# A nanobody against the helix and strand surface of a GTP cyclohydrolase

The target was a GTP cyclohydrolase from Undibacterium, or possibly one domain of that protein. Its site consisted of a helical stretch and a neighbouring strand, joined by a short loop. All structures and all changes in binding described here were predicted by computation, and none was confirmed by measurement.

Target sequence: MHYFLILVNYIRPLSEVDSHLQAHRDFLKTHYDAGHFLMSGARHPRDGGVILAQAPDVDTVAQWMKHDPFSVASVAEYQIIQWQASMSAAGWPLPEQAV

Starting nanobody sequence: EVQLVESGGGVVQPGGSLRLSCAASGSISNVISMAWYRQAPGKQRELVALIIDPDDTKSADSVKGRFTISRVNAKDTVYLQMNSLRPEDTALYYCYMRIFQGGRLRGYWGQGTLVTVSS

Predicted structure:
Amino acid sequence: MHYFLILVNYIRPLSEVDSHLQAHRDFLKTHYDAGHFLMSGARHPRDGGVILAQAPDVDTVAQWMKHDPFSVASVAEYQIIQWQASMSAAGWPLPEQAV
Amino acid sequence: EVQLVESGGGVVQPGGSLRLSCAASGSISNVISMAWYRQAPGKQRELVALIIDPDDTKSADSVKGRFTISRVNAKDTVYLQMNSLRPEDTALYYCYMRIFQGGRLRGYWGQGTLVTVSS
Repeated sequence: MHYFLILVNYIRPLSEVDSHLQAHRDFLKTHYDAGHFLMSGARHPRDGGVILAQAPDVDTVAQWMKHDPFSVASVAEYQIIQWQASMSAAGWPLPEQAV
Repeated sequence: EVQLVESGGGVVQPGGSLRLSCAASGSISNVISMAWYRQAPGKQRELVALIIDPDDTKSADSVKGRFTISRVNAKDTVYLQMNSLRPEDTALYYCYMRIFQGGRLRGYWGQGTLVTVSS
């Protein structure tokens, strides 16, 4: 298991993106419930979002994102960055990484 | 760089059939989904059909029952079988693929292939 940062980059006007927003939130909930997504939020300025995820590999994350309503409607593109949590604040609630 | 190459467009009579094909080339890691869009003169580009997985497809209501999308993953190729063609199907047809490469999931467009349905 590894940590991933998913950058969701909007490529259409916000009015078009927002018409898919509830479906996108439903997609996020499915992955939160499965333990795949850990935290997410909109960027400032509002040109996209950020999702913190855990997965076995980057290809697994890419397969998940193909079903994102933003991807299906072609209103967003994605950058998926694998990273390692080697340091954290005391008491920071990060899930344990599987070996 | 990724290049999408469409073929199969042409002139056909109403009620006829055409099969469009599109293949991706270049240094490609993973094609995630494939689609066909169309644009008639003076109109906005519209989705015709989308295939995410072989059993996960979507089609515009105007083409349901007449057009079938399929893909061959080993060749990074998408097809559109167009049956019972009507004059209103006349448009420039664009291949579109979402490709995961270099840590990015991005969309790529073909140049388009013209379909003309006329008597």

Residues were numbered sequentially along each chain, without an antibody numbering scheme. In the starting model, the binder's CDR1 and CDR2 faced the helical stretch, while CDR3 ran alongside the target strand from A76 to Q82. Each trial edited the parent, meaning the best design up to that point.

## CDR3 between helix and strand

Trial 1 changed G to Y at position 103 in CDR3. Against the target, this form was predicted to perform on a par with the parent. G103 had made a main-chain hydrogen bond with target I80. Tyrosine preserved it and laid its ring against target V58 and I80, but the extra nonpolar contact brought no evident benefit. The parent stayed unchanged.

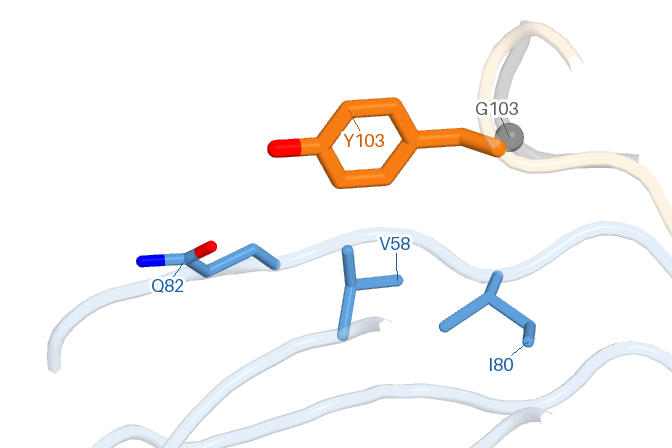
G to Y at position 103, with the old residue in gray, the new side chain in orange and target V58, I80 and Q82 in blue. These views use one predicted model apiece and draw its polar contacts as dashes; the text follows the consensus of the predictions, so the two can differ.

Trial 2 changed F to L at position 100, also in CDR3. Following this edit, the target was expected to be bound far worse than by the parent. F100 had covered a hydrophobic patch formed by target V58, A62 and I80, whereas the variant could not be placed reliably. In this parent, the smaller leucine may have left too much of the patch uncovered. The edit was dropped.

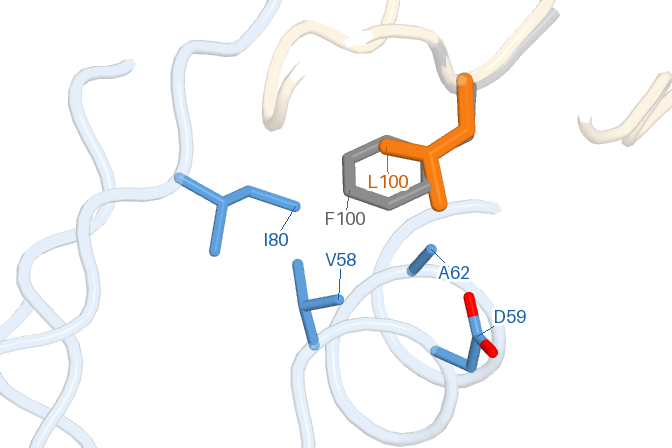
F to L at position 100, beside target V58, D59, A62 and I80.

## The helical face and the adjoining strand

Trial 3 changed N to L at position 30 in CDR1. The predicted outcome for engagement of the target was an improvement. N30 had only grazed target Q63, while leucine rested against it, plausibly using the nonpolar stem of the glutamine. Elsewhere, binder I32 gained contact with target A62 and binder R98 gained a hydrogen bond to the backbone of target S71, although binder K58 left target V72. L30 was carried forward.

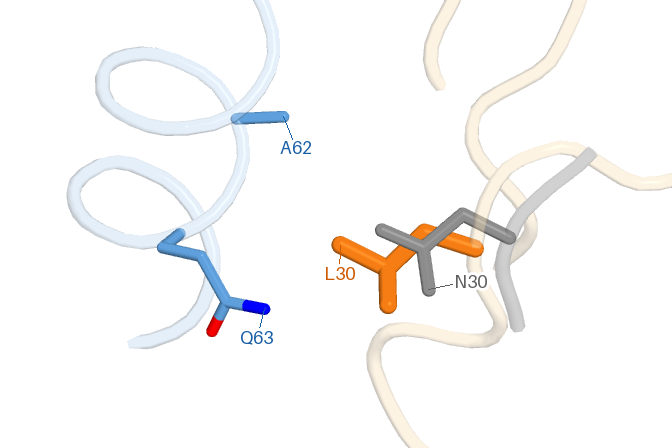
N to L at position 30, beside target A62 and Q63.

Trial 4 combined S to D at position 29, D to Y at position 53, F to Y at position 100 and G to V at position 103, spanning all three CDRs. This form was predicted to perform far worse than the parent, and no dependable binding arrangement emerged. Binder D53 had formed a salt bridge with target K66 and a hydrogen bond with target H67. The edits removed that charge, brought a hydroxyl to the hydrophobic patch, branched the side chain at 103 and put an acid near target D59. Any of these could have contributed, and none was kept.

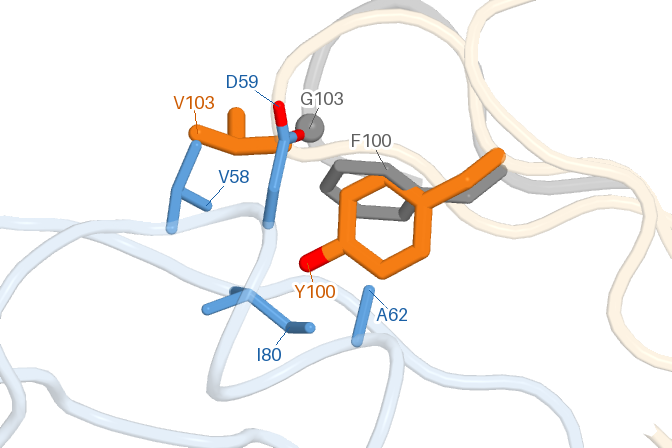
F to Y at position 100 and G to V at position 103, laid onto the parent's pose beside target V58, D59, A62 and I80.

Trial 5 changed I to D at position 52, D to N at position 53 and D to E at position 56 in CDR2, together with G to A at position 103. The target was expected to be bound far worse after these edits. Binder I52 had leaned on target K66 and V72, while binder D56 had merely brushed target H67. The variant's placement was uncertain. Losing both a nonpolar contact and the salt bridge at target K66 was a plausible cause, but the trial did not separate the edits. All were discarded.

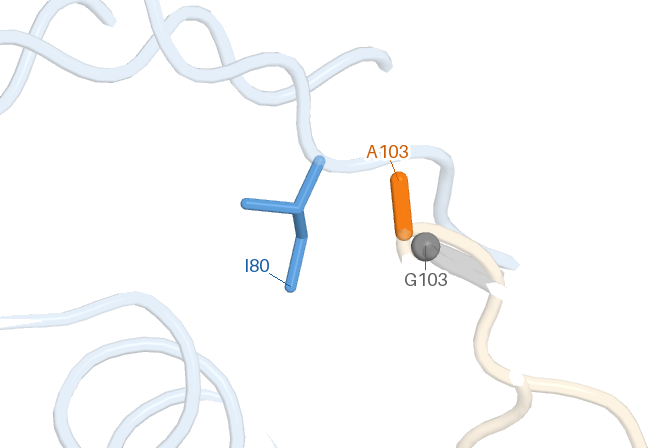
G to A at position 103, beside target I80.

Trial 6 repeated G to Y at position 103, now in the parent carrying L30. The computed outcome for engagement was a large loss. Tyrosine again kept the main-chain bond and met target V58 and I80, and this time it also hydrogen-bonded to target Q82. However, binder L30 lost contact with target Q63, as did binder I32 with target A62. Accommodating the ring may have drawn CDR1 away from the helix in this background. The edit was not retained.

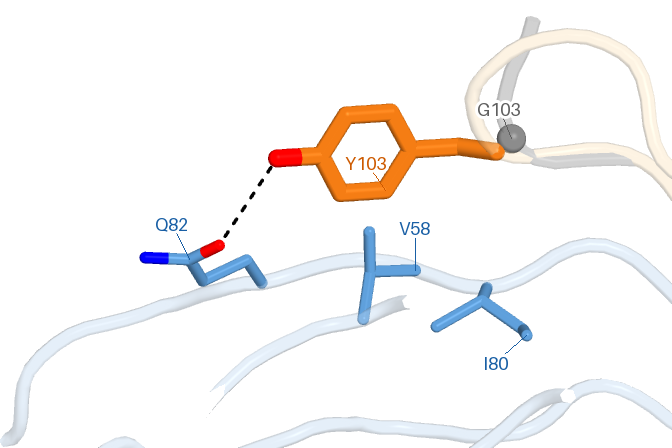
G to Y at position 103, beside target V58, I80 and Q82.

Trial 7 changed K to R at position 58 in CDR2. The arginine form was predicted to perform about as well as the parent. K58 no longer had a steady partner, and arginine only skimmed target V72. Exchanging positive side chains at this margin appeared to matter little, and lysine remained.

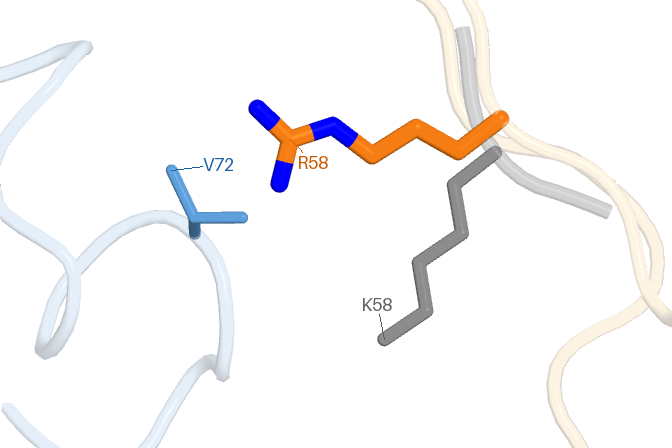
K to R at position 58, beside target V72.

Trial 8 changed D to W at position 53. Following the edit, the target was expected to be bound far worse. The variant had no trustworthy placement. A bulky, neutral indole could not reproduce the salt bridge with target K66, and it may also have disrupted the hydrogen bond with target H67. This suggested that a small acid suited that part of the helix, and D53 stayed.

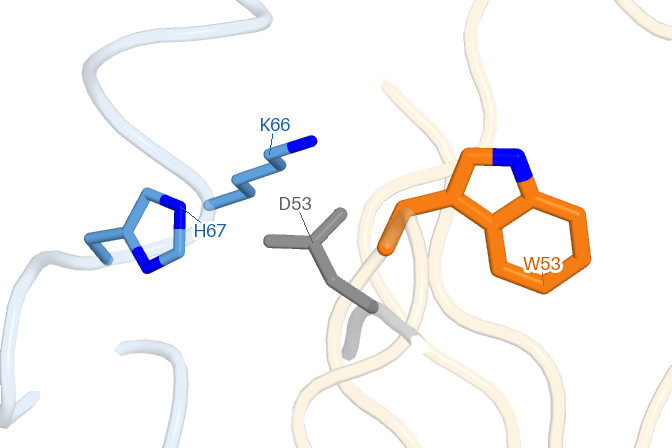
D to W at position 53, laid onto the parent's pose beside target K66 and H67.

## The strand pairing and its flanks

Trial 9 changed G to Q at position 103. The predicted result for engagement was a large loss. Glutamine kept the main-chain bond with target I80 but added no side-chain contact, and binder R98 lost its hydrogen bond to the backbone of target S71. A flexible polar group may have been a poor match for the nonpolar surface nearby, although the contacts did not explain the size of the loss. The edit was dropped.

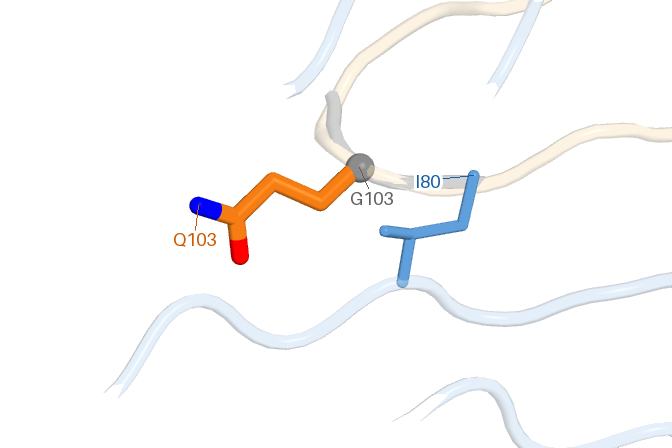
G to Q at position 103, beside target I80.

Trial 10 changed Y to R at position 96, F to E at position 100, G to R at position 103 and R to Y at position 104, all in CDR3. This form was computed to perform far worse than the parent, and it could not be positioned with confidence. Binder Y96 had rested on target S74, and binder R104 had lain along target Q79 and hydrogen-bonded to it. A glutamate over the hydrophobic patch, near acidic target D59, was one likely liability among several. The parent stood.

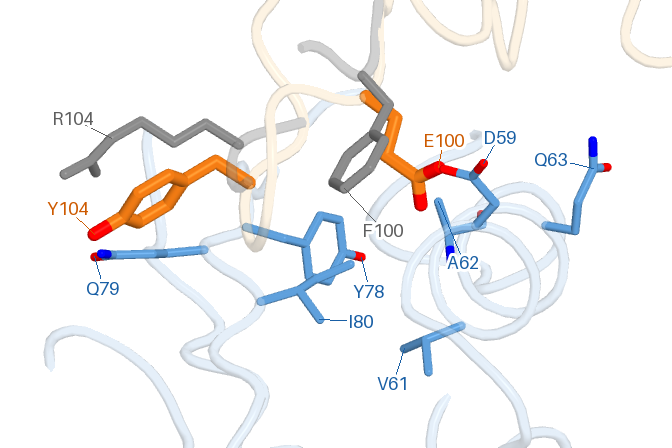
F to E at position 100 and R to Y at position 104, laid onto the parent's pose beside target D59, V61, A62, Q63, Y78, Q79 and I80.

Trial 11 changed L to K at position 105 in CDR3. The target was expected to be bound far worse than by the parent. L105 had engaged target Y78 through both a main-chain hydrogen bond and side-chain packing, and the lysine variant gave no reliable complex. Since lysine could in principle make the same backbone bond, the likelier problem was burying its charge in a nonpolar space. It was not kept.

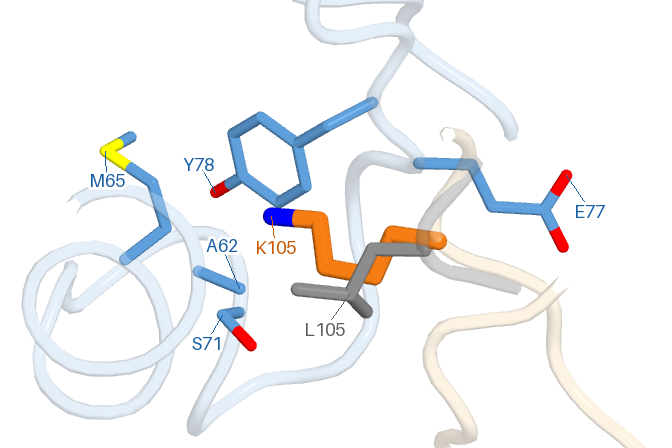
L to K at position 105, laid onto the parent's pose beside target A62, M65, S71, E77 and Y78.

Trial 12 changed Y to R at position 96, R to A at position 98, F to D at position 100 and R to S at position 106. The modelled outcome was a large loss of engagement, with the binder's placement unresolved. Binder R98 had hydrogen-bonded to target S71 and to the backbones of target S71 and A76, which an alanine side chain could not do. The edits also replaced the side chains lying against target S74, target E77 and the hydrophobic patch. No single edit could be blamed, and all were discarded.

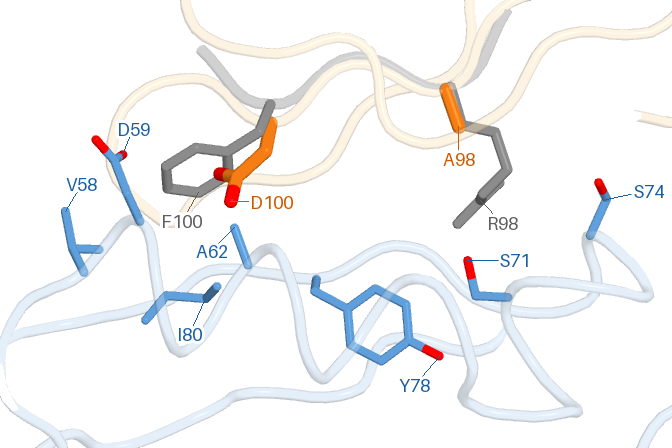
R to A at position 98 and F to D at position 100, laid onto the parent's pose beside target V58, D59, A62, S71, S74, Y78 and I80.

Trial 13 changed I to D at position 52 on its own. This form was predicted to perform far worse than the parent. Isoleucine had sat against target K66 and V72, while the variant found no convincing fit. Despite the lysine's positive charge, this position apparently needed nonpolar surface to meet the lysine's hydrocarbon stem and the valine. I52 was retained.

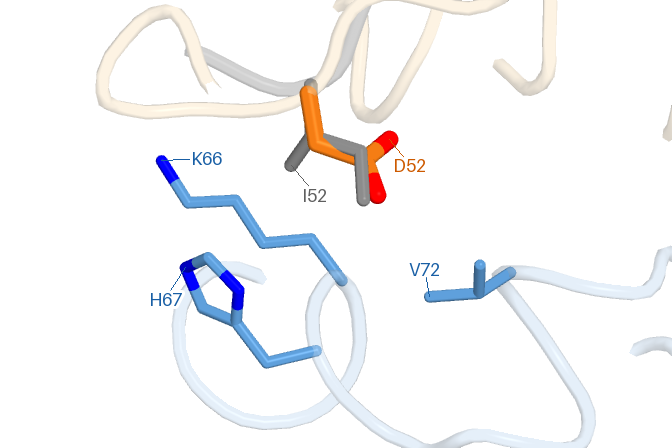
I to D at position 52, laid onto the parent's pose beside target K66, H67 and V72.

Trial 14 changed L to I at position 105. Following this edit, the target was expected to be bound better than by the parent. Isoleucine preserved the backbone bond and packing with target Y78 and also reached target A62 on the helix. Its branch next to the backbone generally favors strand conformations, and here its shape may have fitted the space between helix and strand more closely. I105 was carried forward.

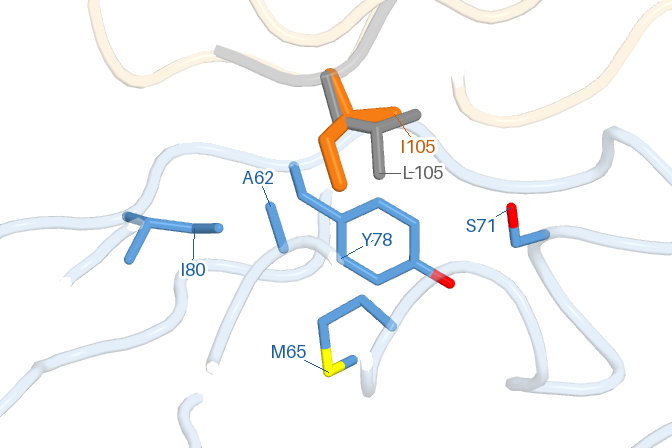
L to I at position 105, beside target A62, M65, S71, Y78 and I80.

## The hydrophobic patch and the polar rim

Trial 15 combined S to G at position 29, I to L at position 32, F to L at position 100 and G to Y at position 103. The predicted outcome for engagement was an improvement. Position 29 had no lasting contact before or after, and L32 met target A62 and K66 as isoleucine had. L100 lay against target D59 and A62, while Y103 covered target V58 and I80, kept the main-chain bond and hydrogen-bonded to target Q82.

Elsewhere, binder framework residue Y37 gained a hydrogen bond to target S74, and binder I105 reached target I80. The binder lost the L30 contact with target Q63, the R98 bond to the backbone of target S71 and the R104 bond to target Q79. Neither L100 nor Y103 had helped alone, so the smaller leucine may have made room for a tyrosine that covered the vacated surface. The CDR1 edits and the inherited I105 could also have mattered. All four edits were carried forward.

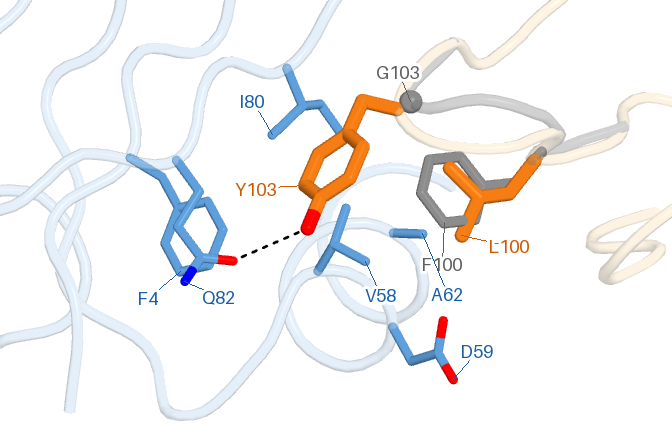
G to Y at position 103 and F to L at position 100, beside target F4, V58, D59, A62, I80 and Q82.

Trial 16 changed I to Y at position 52, D to N at position 56, R to E at position 104 and R to K at position 106. Against the target, this form was predicted to perform far worse than the parent. Y52 kept contact with target K66 and added target H67, which N56 still only brushed. E104 and K106 stayed against target Q79 and E77, respectively. These contacts did not explain the loss, although reversing a charge near the strand carrying target E77 might have contributed. The edits were dropped.

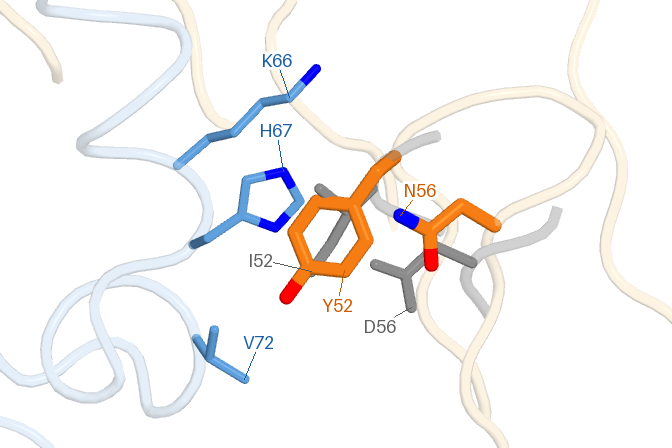
I to Y at position 52 and D to N at position 56, beside target K66, H67 and V72.

## The whole interface

The best design overall came from trial 15 and differed from the start by G29, L30, L32, L100, Y103 and I105. It was predicted to bind far better than the starting nanobody, and its interface was modelled with confidence.

Final nanobody sequence: EVQLVESGGGVVQPGGSLRLSCAASGSIGLVLSMAWYRQAPGKQRELVALIIDPDDTKSADSVKGRFTISRVNAKDTVYLQMNSLRPEDTALYYCYMRILQGYRIRGYWGQGTLVTVSS

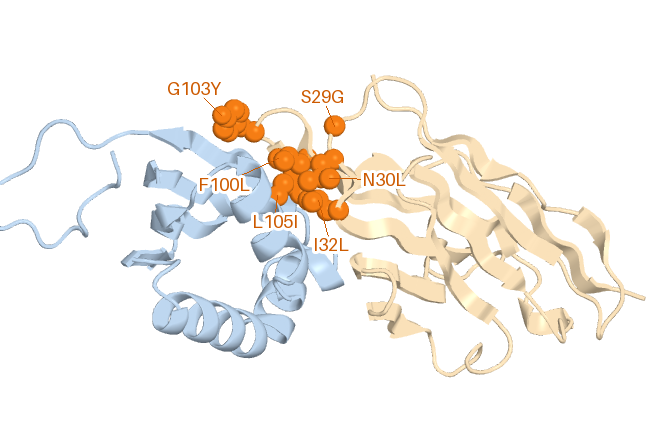
The final complex, with the target in pale blue, the binder in pale orange and the side chains that differ from the start as orange spheres.

The predictions favored a CDR3 that paired with the target strand through the backbones of positions 103 and 105 and covered target V58, A62, Y78 and I80 with nonpolar surface. Isoleucine was preferred at 105. The patch could be covered by binder F100 with G103, or by L100 with Y103 in the company of I105 and the CDR1 edits. Near the target loop, the favored binder offered hydrogen bonds from Y37, Y96 and R98, while its R104 and R106 lay along the strand. Against the helical stretch, it presented aliphatic side chains at 32 and 52 and an aspartate at 53 for target K66. Leucine at 30 helped when introduced, although its contact did not persist.

The predictions disfavored an acid at binder position 52, lysine at 105, tryptophan in place of D53, and the combinations that put an acid at 100. Shrinking position 100 or enlarging position 103 alone never helped, so these two positions were best considered together.